User: The target is Gem-associated protein 6.

Target sequence: MNEWMKKGPLEWQDYTYKEVKVTASEKDYKGWVLTTDPVSANIVLVNFLEDGSISVTGIMGHAVQTVETVNEGDHGVREKLAHLFMSGDCKAYSPEDLEKRKNSLKKWLEKNHIPITEQGDSQRTLCVAGVLTIDPPYGPENCSSSNEIILSRVQDLIQGHLAAPQ

Starting minibinder sequence: GEEVLSVTFDEDDFEIRRKLRKFRRLRLEVYRYIRIFGEDDSEALRSLREKVRDIRDEVFYEMRRRQERRRRRQ

Predicted complex (target, then binder):
């Protein structure tokens, strides 16, 4: 097991959205860390090309020799990377609209006695009791959980919120 | 080699973006679980890891398939 794989999932996650130079199989690969895989330690790098296309590089964790941070990144890069994960519906909203939707849903869920925290990329993800997440644009289809009871309840609350006059 | 895969796609390539989005979501569920409950083995953590493994395999299979097509065109 190489030194990279020995670090563990939480340390791998710390590299998210940083620009790194990865030495793997005697070659260097440079790019922004989109994500790391907590199961295999695989690294996914992104480069934004001049023609507007996106290059994605997947590096197997077992092949990693070194990982060196070369740029901590900034807000602009984090927004570009996070945008790659946004659904088509999310693109119809301005950042200000998304923030308002987040805060409105958070207040609604708290009013219904659901404990909520903000987590993830720039505090954009709402987290319920550590077991359910709600991502932009914060509709019922944007919930994720392995607990089907909590998932169904939160989805119903969101549907009620979206149907109510503001 | 096969230990590093690279593909290029446009922003409107919805198929690969959908798979990457699902991979991100499932990956984040594992990280959240570990932050709260630790890495101790459990049926819940094993189930989440299986889901991450499945979508990871889909993503890397698609990347490998696209990379192979590009090599043949050259």
């Amino acid at each position: 097991m190489n030194e990279w794989m020995k670090k563990g999932p939480l340390e791998w996650q710390d590299y998210t959205y940083k620009e790194v130079k990865v030495t793997a199989s005697e070659k260097d690969y440079k790019g922004w860390v989109l994500t790391t895989d907590p199961v295999s330690a695989n690294i996914v790098l992104v480069n934004f090309l001049e023609d507007g296309s996106i290059s994605v590089t997947g590096i197997m964790g077992h092949a990693v020799q070194t990982v060196e941070t070369v740029n901590e990144g900034d807000h602009g890069v984090r927004e570009k990377l996070a945008h790659l994960f946004m659904s088509g519906d999310c693109k119809a909203y301005s950042p200000e609209d998304l923030e308002k939707r987040k805060n409105s849903l958070k207040k609604w869920l708290e009013k219904n006695h659901i404990p909520i925290t903000e987590q993830g990329d720039s505090q954009r993800t709402l987290c319920v009791a550590g077991v359910l997440t709600i991502d932009p644009p914060y509709g019922p289809e944007n919930c994720s959980s392995s607990n089907e009871i909590i998932l169904s309840r939160v989805q119903d609350l969101i549907q009620g919120h979206l149907a109510a006059p503001q | 080699g096969e230990e590093v895969l690279s593909v290029t796609f446009d922003e409107d390539d919805f198929e690969i973006r959908r798979k990457l989005r699902k991979f991100r979501r499932l990956r984040l569920e594992v990280y959240r679980y570990i932050r709260i409950f630790g890495e101790d083995d459990s049926e819940a953590l094993r189930s989440l890891r299986e889901k991450v493994r499945d979508i990871r395999d889909e993503v890397f299979y698609e990347m490998r398939r696209r990379q192979e097509r590009r090599r043949r065109r050259q």

All structures and binding outcomes here are computed predictions rather than measurements.

What does V7→A do in the binder's strand?

Expert: The calculation has no real preference, so the starting sequence remains the working design. Both residues hydrogen-bond to target V56 backbone to backbone, a pairing that does not require valine's branched side chain.

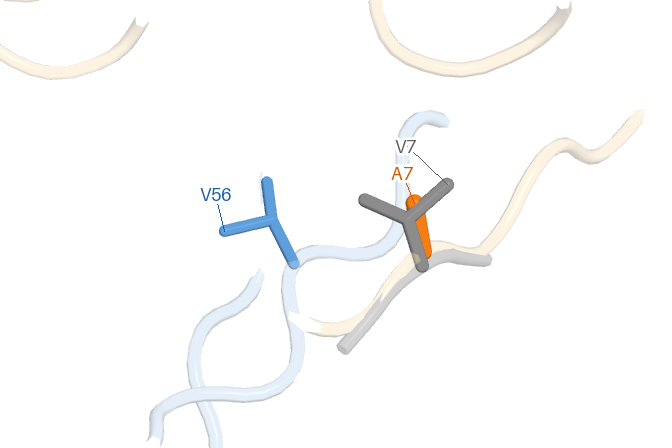
V7→A is shown with the old side chain gray, the new one orange and target V56 blue. Here and below, any dashes link polar atoms that lie close in one sampled model; the text goes by what most predictions agree on, which may be fewer bonds.

User: What about R21→L in the first helix?

Expert: This candidate comes out about level and is set aside. Arginine rests against target F85 and S87, while leucine keeps only F85, suggesting that neither the charge nor the S87 contact is essential.

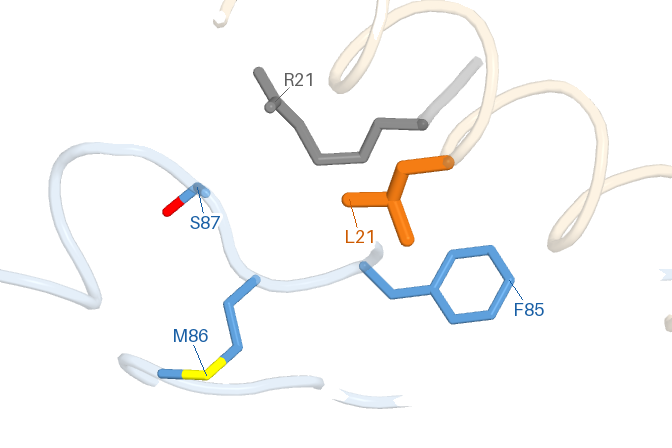
R21→L is shown with target F85, M86 and S87.

User: And E2→G in the N-terminal loop?

Expert: It makes little difference, and E2 stays. Either residue only grazes target M60, so there seems to be little to lose.

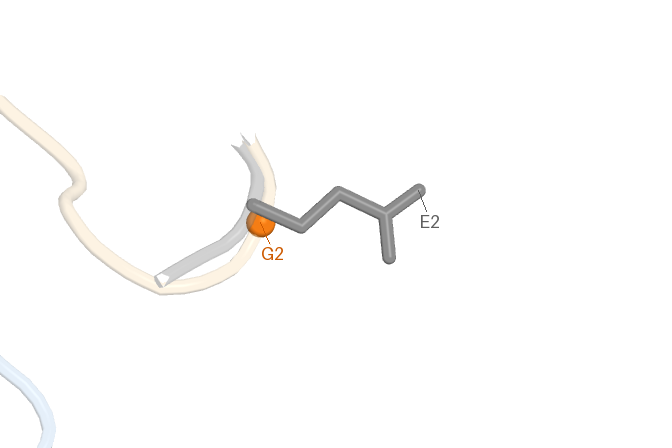
E2→G is shown with no target residue close enough to draw.

User: How does L5→Y in the strand fare?

Expert: The calculation is indifferent, so leucine remains. Tyrosine preserves the backbone hydrogen bond to target G58 and adds contact with M60, without an evident benefit.

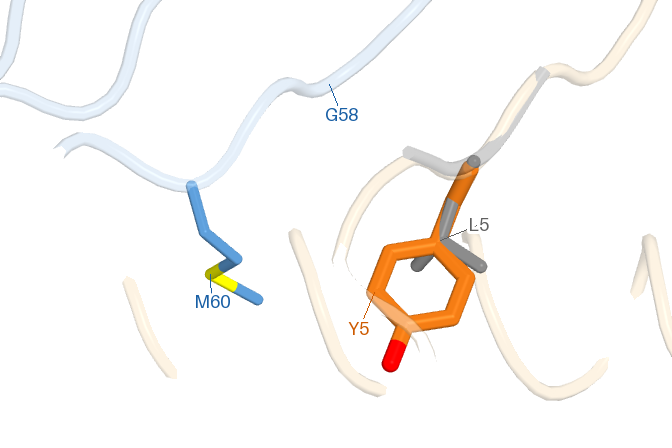
L5→Y appears beside target G58 and M60.

User: What happens with M63→A in the second helix?

Expert: This edit is disfavored by the calculation and dropped. Methionine reaches V56 and T57 on the target's strand, whereas alanine makes no lasting contact. It is probably too short to cover that surface.

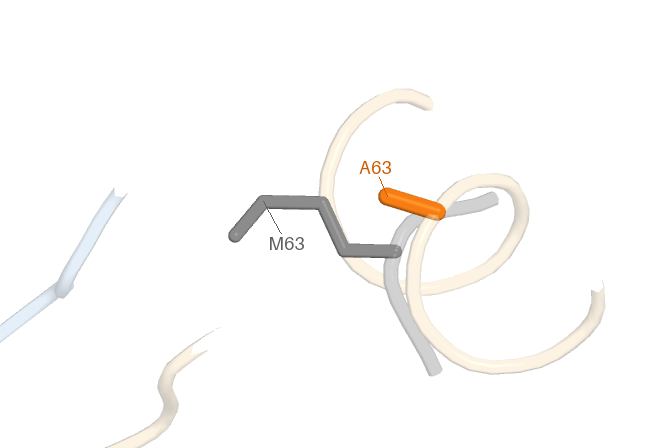
M63→A is shown with the old binder laid onto the new pose.

User: What about E29→Q in the first helix?

Expert: The calculation favors this candidate, which becomes the working design. Glutamate touches target S144, while its neutral counterpart glutamine has no steady partner here. Elsewhere, binder F9 gains target F85 and binder E11 gains target L84, but binder R25 loses its salt bridge to target D135. Removing the charge may help, though these contacts give no clear explanation.

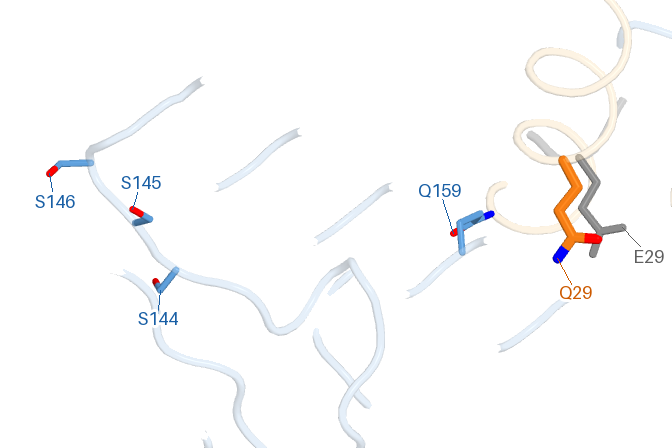
E29→Q is shown with target S144, S145, S146 and Q159.

User: What does F9→M do in the strand?

Expert: It roughly ties with the working design and is not adopted. Flexible, nonpolar methionine keeps the backbone bond to target I54 and the packing against I54 and V56, but loses F85. Meanwhile, binder R25 gains a hydrogen bond to target S144, so the changes may offset each other.

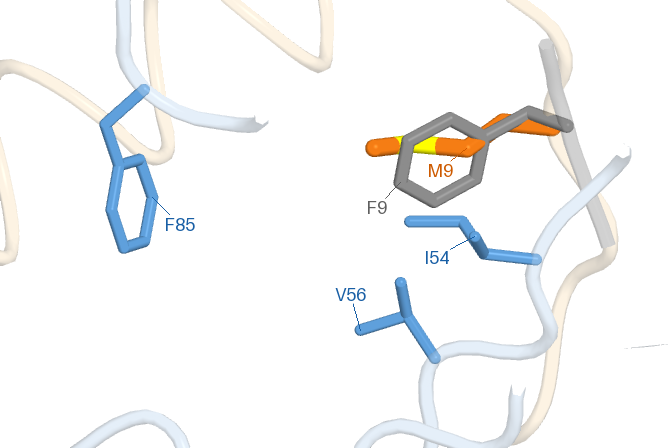
F9→M appears with target I54, V56 and F85.

User: And S6→L, also in the strand?

Expert: Leucine is disfavored, so serine stays. Serine's hydrogen bond to target T57 gives way to simple packing, and the binder loses contacts elsewhere with target L84 and V56. A small polar group seems better suited to lying beside threonine's hydroxyl.

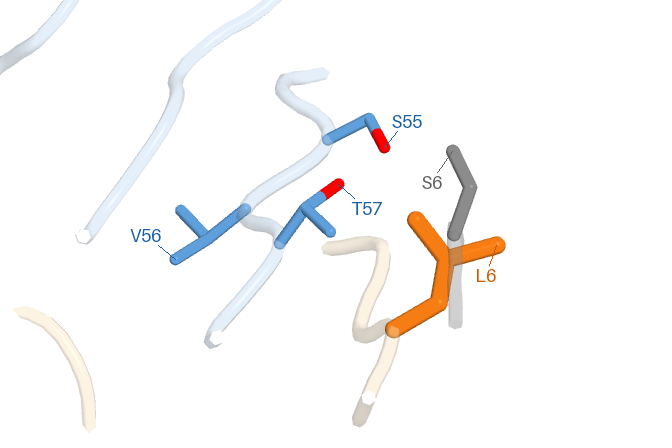
S6→L is shown alongside target S55, V56 and T57.

User: How does R24→K in the first helix fare?

Expert: The calculation disfavors it, and it is discarded. Lysine retains the positive charge and the hydrogen bond to target Y17, but leans on F85 instead of M86. Binder E11 and R17 lose packing against target L84, and binder L20 loses target V56, so the cost may lie in the surrounding fit.

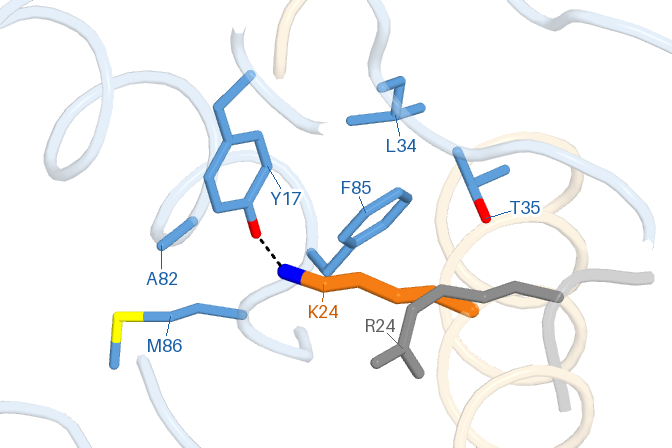
R24→K is shown among target Y17, L34, T35, F85 and M86.

User: What happens with F9→L in the strand?

Expert: Leucine is favored and joins Q29 in the working design. It keeps the backbone bond to target I54 and the contact with V56, giving up phenylalanine's packing against I54 and F85. Binder R17 now meets target F85, and binder R24 meets target L34 and T35. Since methionine brings no gain, leucine's compact, branched shape may be what lets the first helix settle differently.

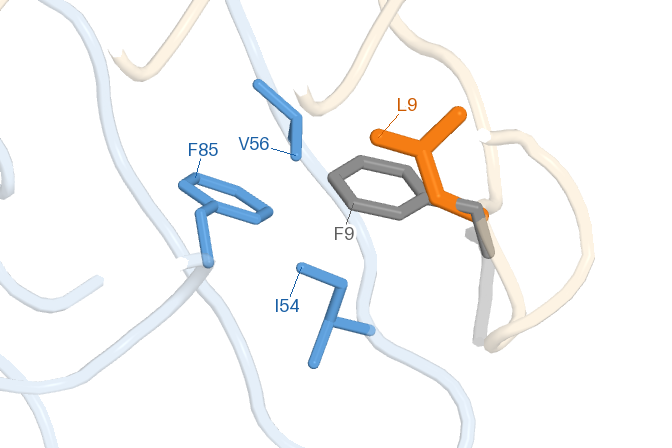
F9→L appears with target I54, V56 and F85.

User: What about A44→V in the second helix?

Expert: The outcome is essentially unchanged, and alanine stays. Neither residue holds a target contact, so the added nonpolar bulk has no apparent partner.

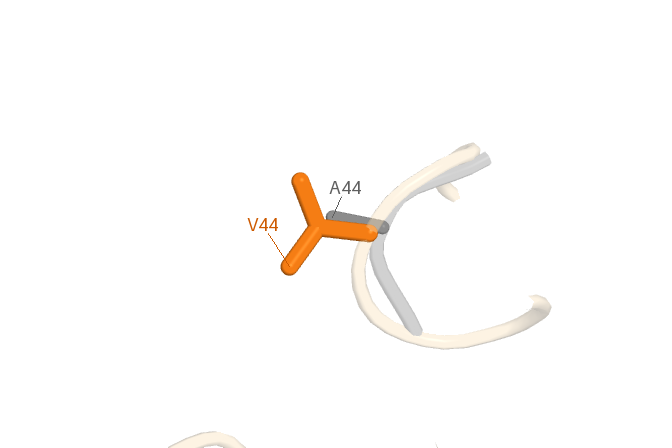
A44→V is shown with the old binder superimposed on the new pose.

User: And E43→P, next to it?

Expert: This candidate is neither favored nor disfavored, and is not kept. Neither residue engages the target steadily. Proline is often tolerated near the beginning of a helix, which may apply here.

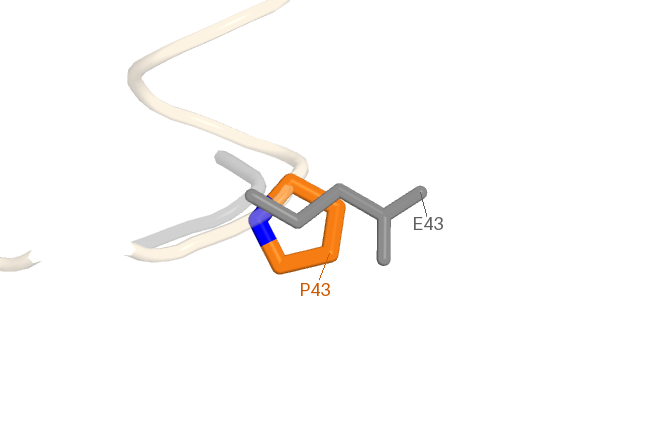
E43→P is shown with no target residue in drawing range.

User: What does E3→T do in the N-terminal loop?

Expert: The calculation treats the two about equally, leaving E3 in place. Threonine preserves the hydrogen bond to target S25, the backbone pairing with M60 and the contact with A63, while trading packing on H62 for M60. The smaller polar residue appears to do much the same job.

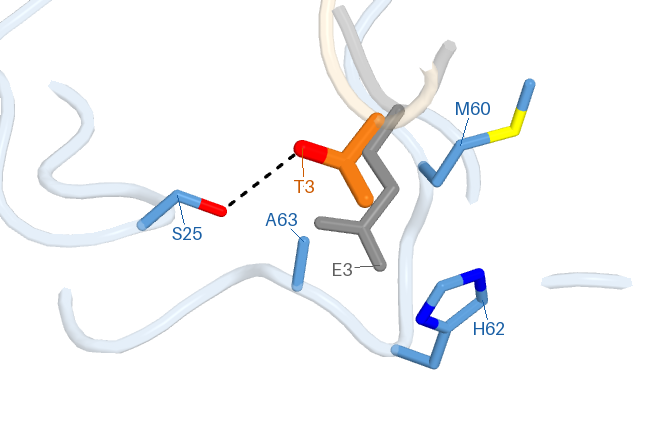
E3→T is shown with target S25, M60, H62 and A63.

User: How does M63→A fare with Q29 and L9 present?

Expert: It is strongly disfavored by the calculation, so methionine stays. Contact from this position to target V56 and T57 again disappears, and binder R17 and L20 also lose target F85. The penalty in both backgrounds suggests that a long nonpolar side chain matters here.

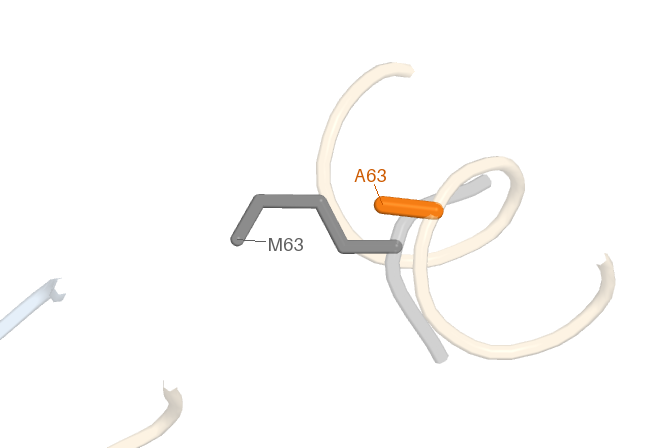
M63→A is shown with the old binder overlaid on the new pose.

User: What about F23→L in the first helix?

Expert: The result is about even, and phenylalanine is retained. Its ring lies against target T35 and D37, while leucine has no persistent contact. Binder R27 loses its hydrogen bond to target T35 but gains packing against T36 and D37, which may compensate.

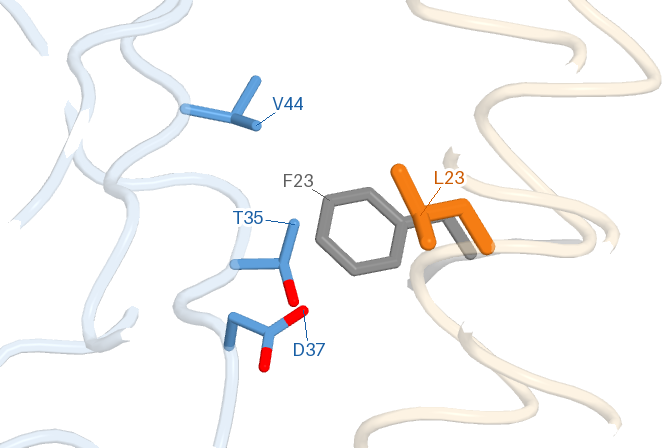
F23→L appears with target T35, D37 and V44.

User: And V52→L in the second helix?

Expert: The calculation disfavors this edit, so valine remains. The contact moves from target V39 to P38, while binder Y31 loses a hydrogen bond to the target's T36 backbone and binder I34 loses target L10. The longer side chain may disturb the fit around this target loop.

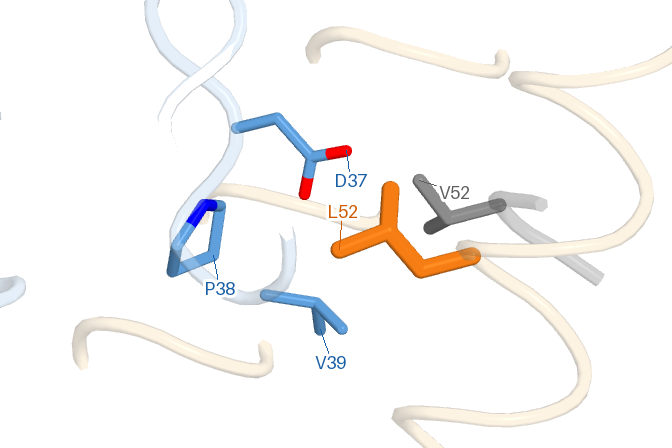
V52→L is shown beside target D37, P38 and V39.

User: What happens with R24→L in the first helix?

Expert: This edit is favored by the calculation and enters the working design. Arginine's hydrogen bonds to target Y17 and the backbones of L81 and L84 disappear, but leucine keeps L34 and T35 and adds F85. This largely hydrophobic patch seems to prefer a nonpolar side chain, which also fits lysine's failure to help.

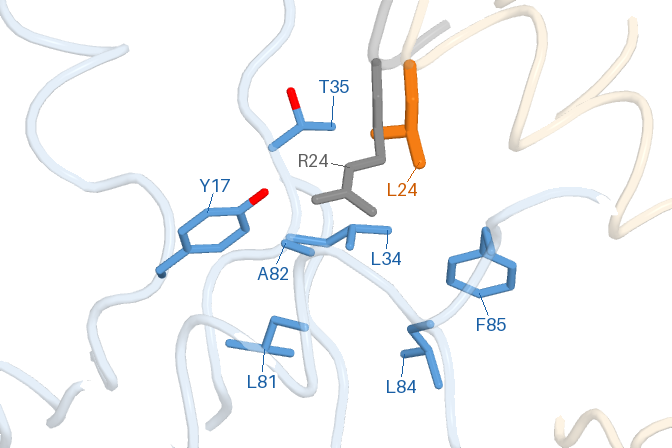
R24→L is shown among target Y17, L34, T35, L81, L84 and F85.

User: What does R64→P do in the second helix?

Expert: Proline is disfavored and left out. Neither residue has a stable target contact, but packing shifts elsewhere, with binder S6, F23 and I34 losing it against target T57, D37 and L10, respectively. Proline lacks the backbone hydrogen-bond donor needed within a helix and may distort this one beside binder M63.

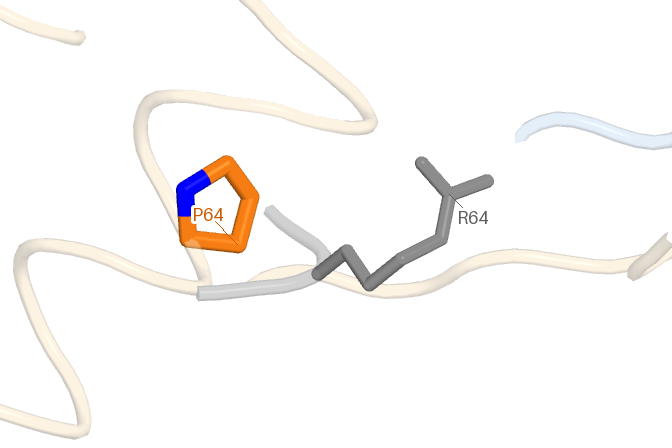
R64→P is shown with the old binder laid onto the new pose.

User: Which design is best overall?

Expert: The design carrying F9→L + R24→L + E29→Q is strongly favored over the start, and its interface is predicted with confidence.

Final sequence: GEEVLSVTLDEDDFEIRRKLRKFLRLRLQVYRYIRIFGEDDSEALRSLREKVRDIRDEVFYEMRRRQERRRRRQ

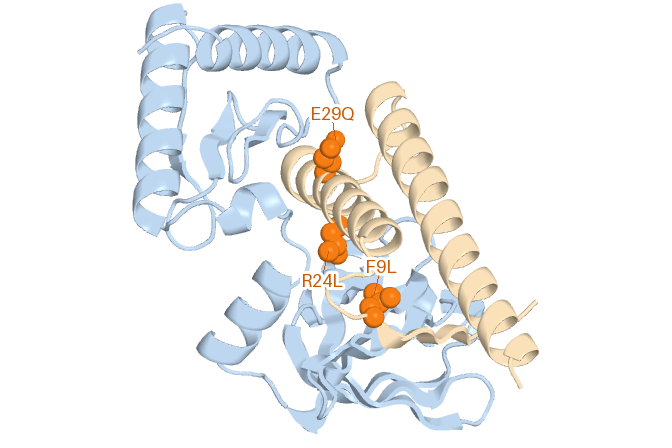
The whole final complex shows the target in pale blue, the binder in pale orange and the side chains that differ from the start as orange spheres.

User: What does this target want from a binder?

Expert: The predictions favor an extended segment that pairs binder positions 3, 5, 7 and 9 with the backbones of target M60, G58, V56 and I54. The first three tolerate the replacements tried. Position 9 does best with leucine against target V56, and position 6 prefers serine, which hydrogen-bonds to target S55 and T57 in the final model.

On the helices, they favor nonpolar side chains of the right size: leucine at 24 against target L34, T35 and F85, valine at 52 against target V39, and methionine at 63 reaching target V56. Neutral glutamine is preferred to glutamate at 29 and hydrogen-bonds to target S144 in the final model. Binder R27 and Y31 hydrogen-bond to target T35 and T36, binder R56 forms a salt bridge with target D37, and binder F60 covers target G58 and M60, though no edit tests these four.

The calculation argues against shortening position 63 to alanine, putting leucine at 6 or 52, using lysine at 24, or placing proline within the helix at 64.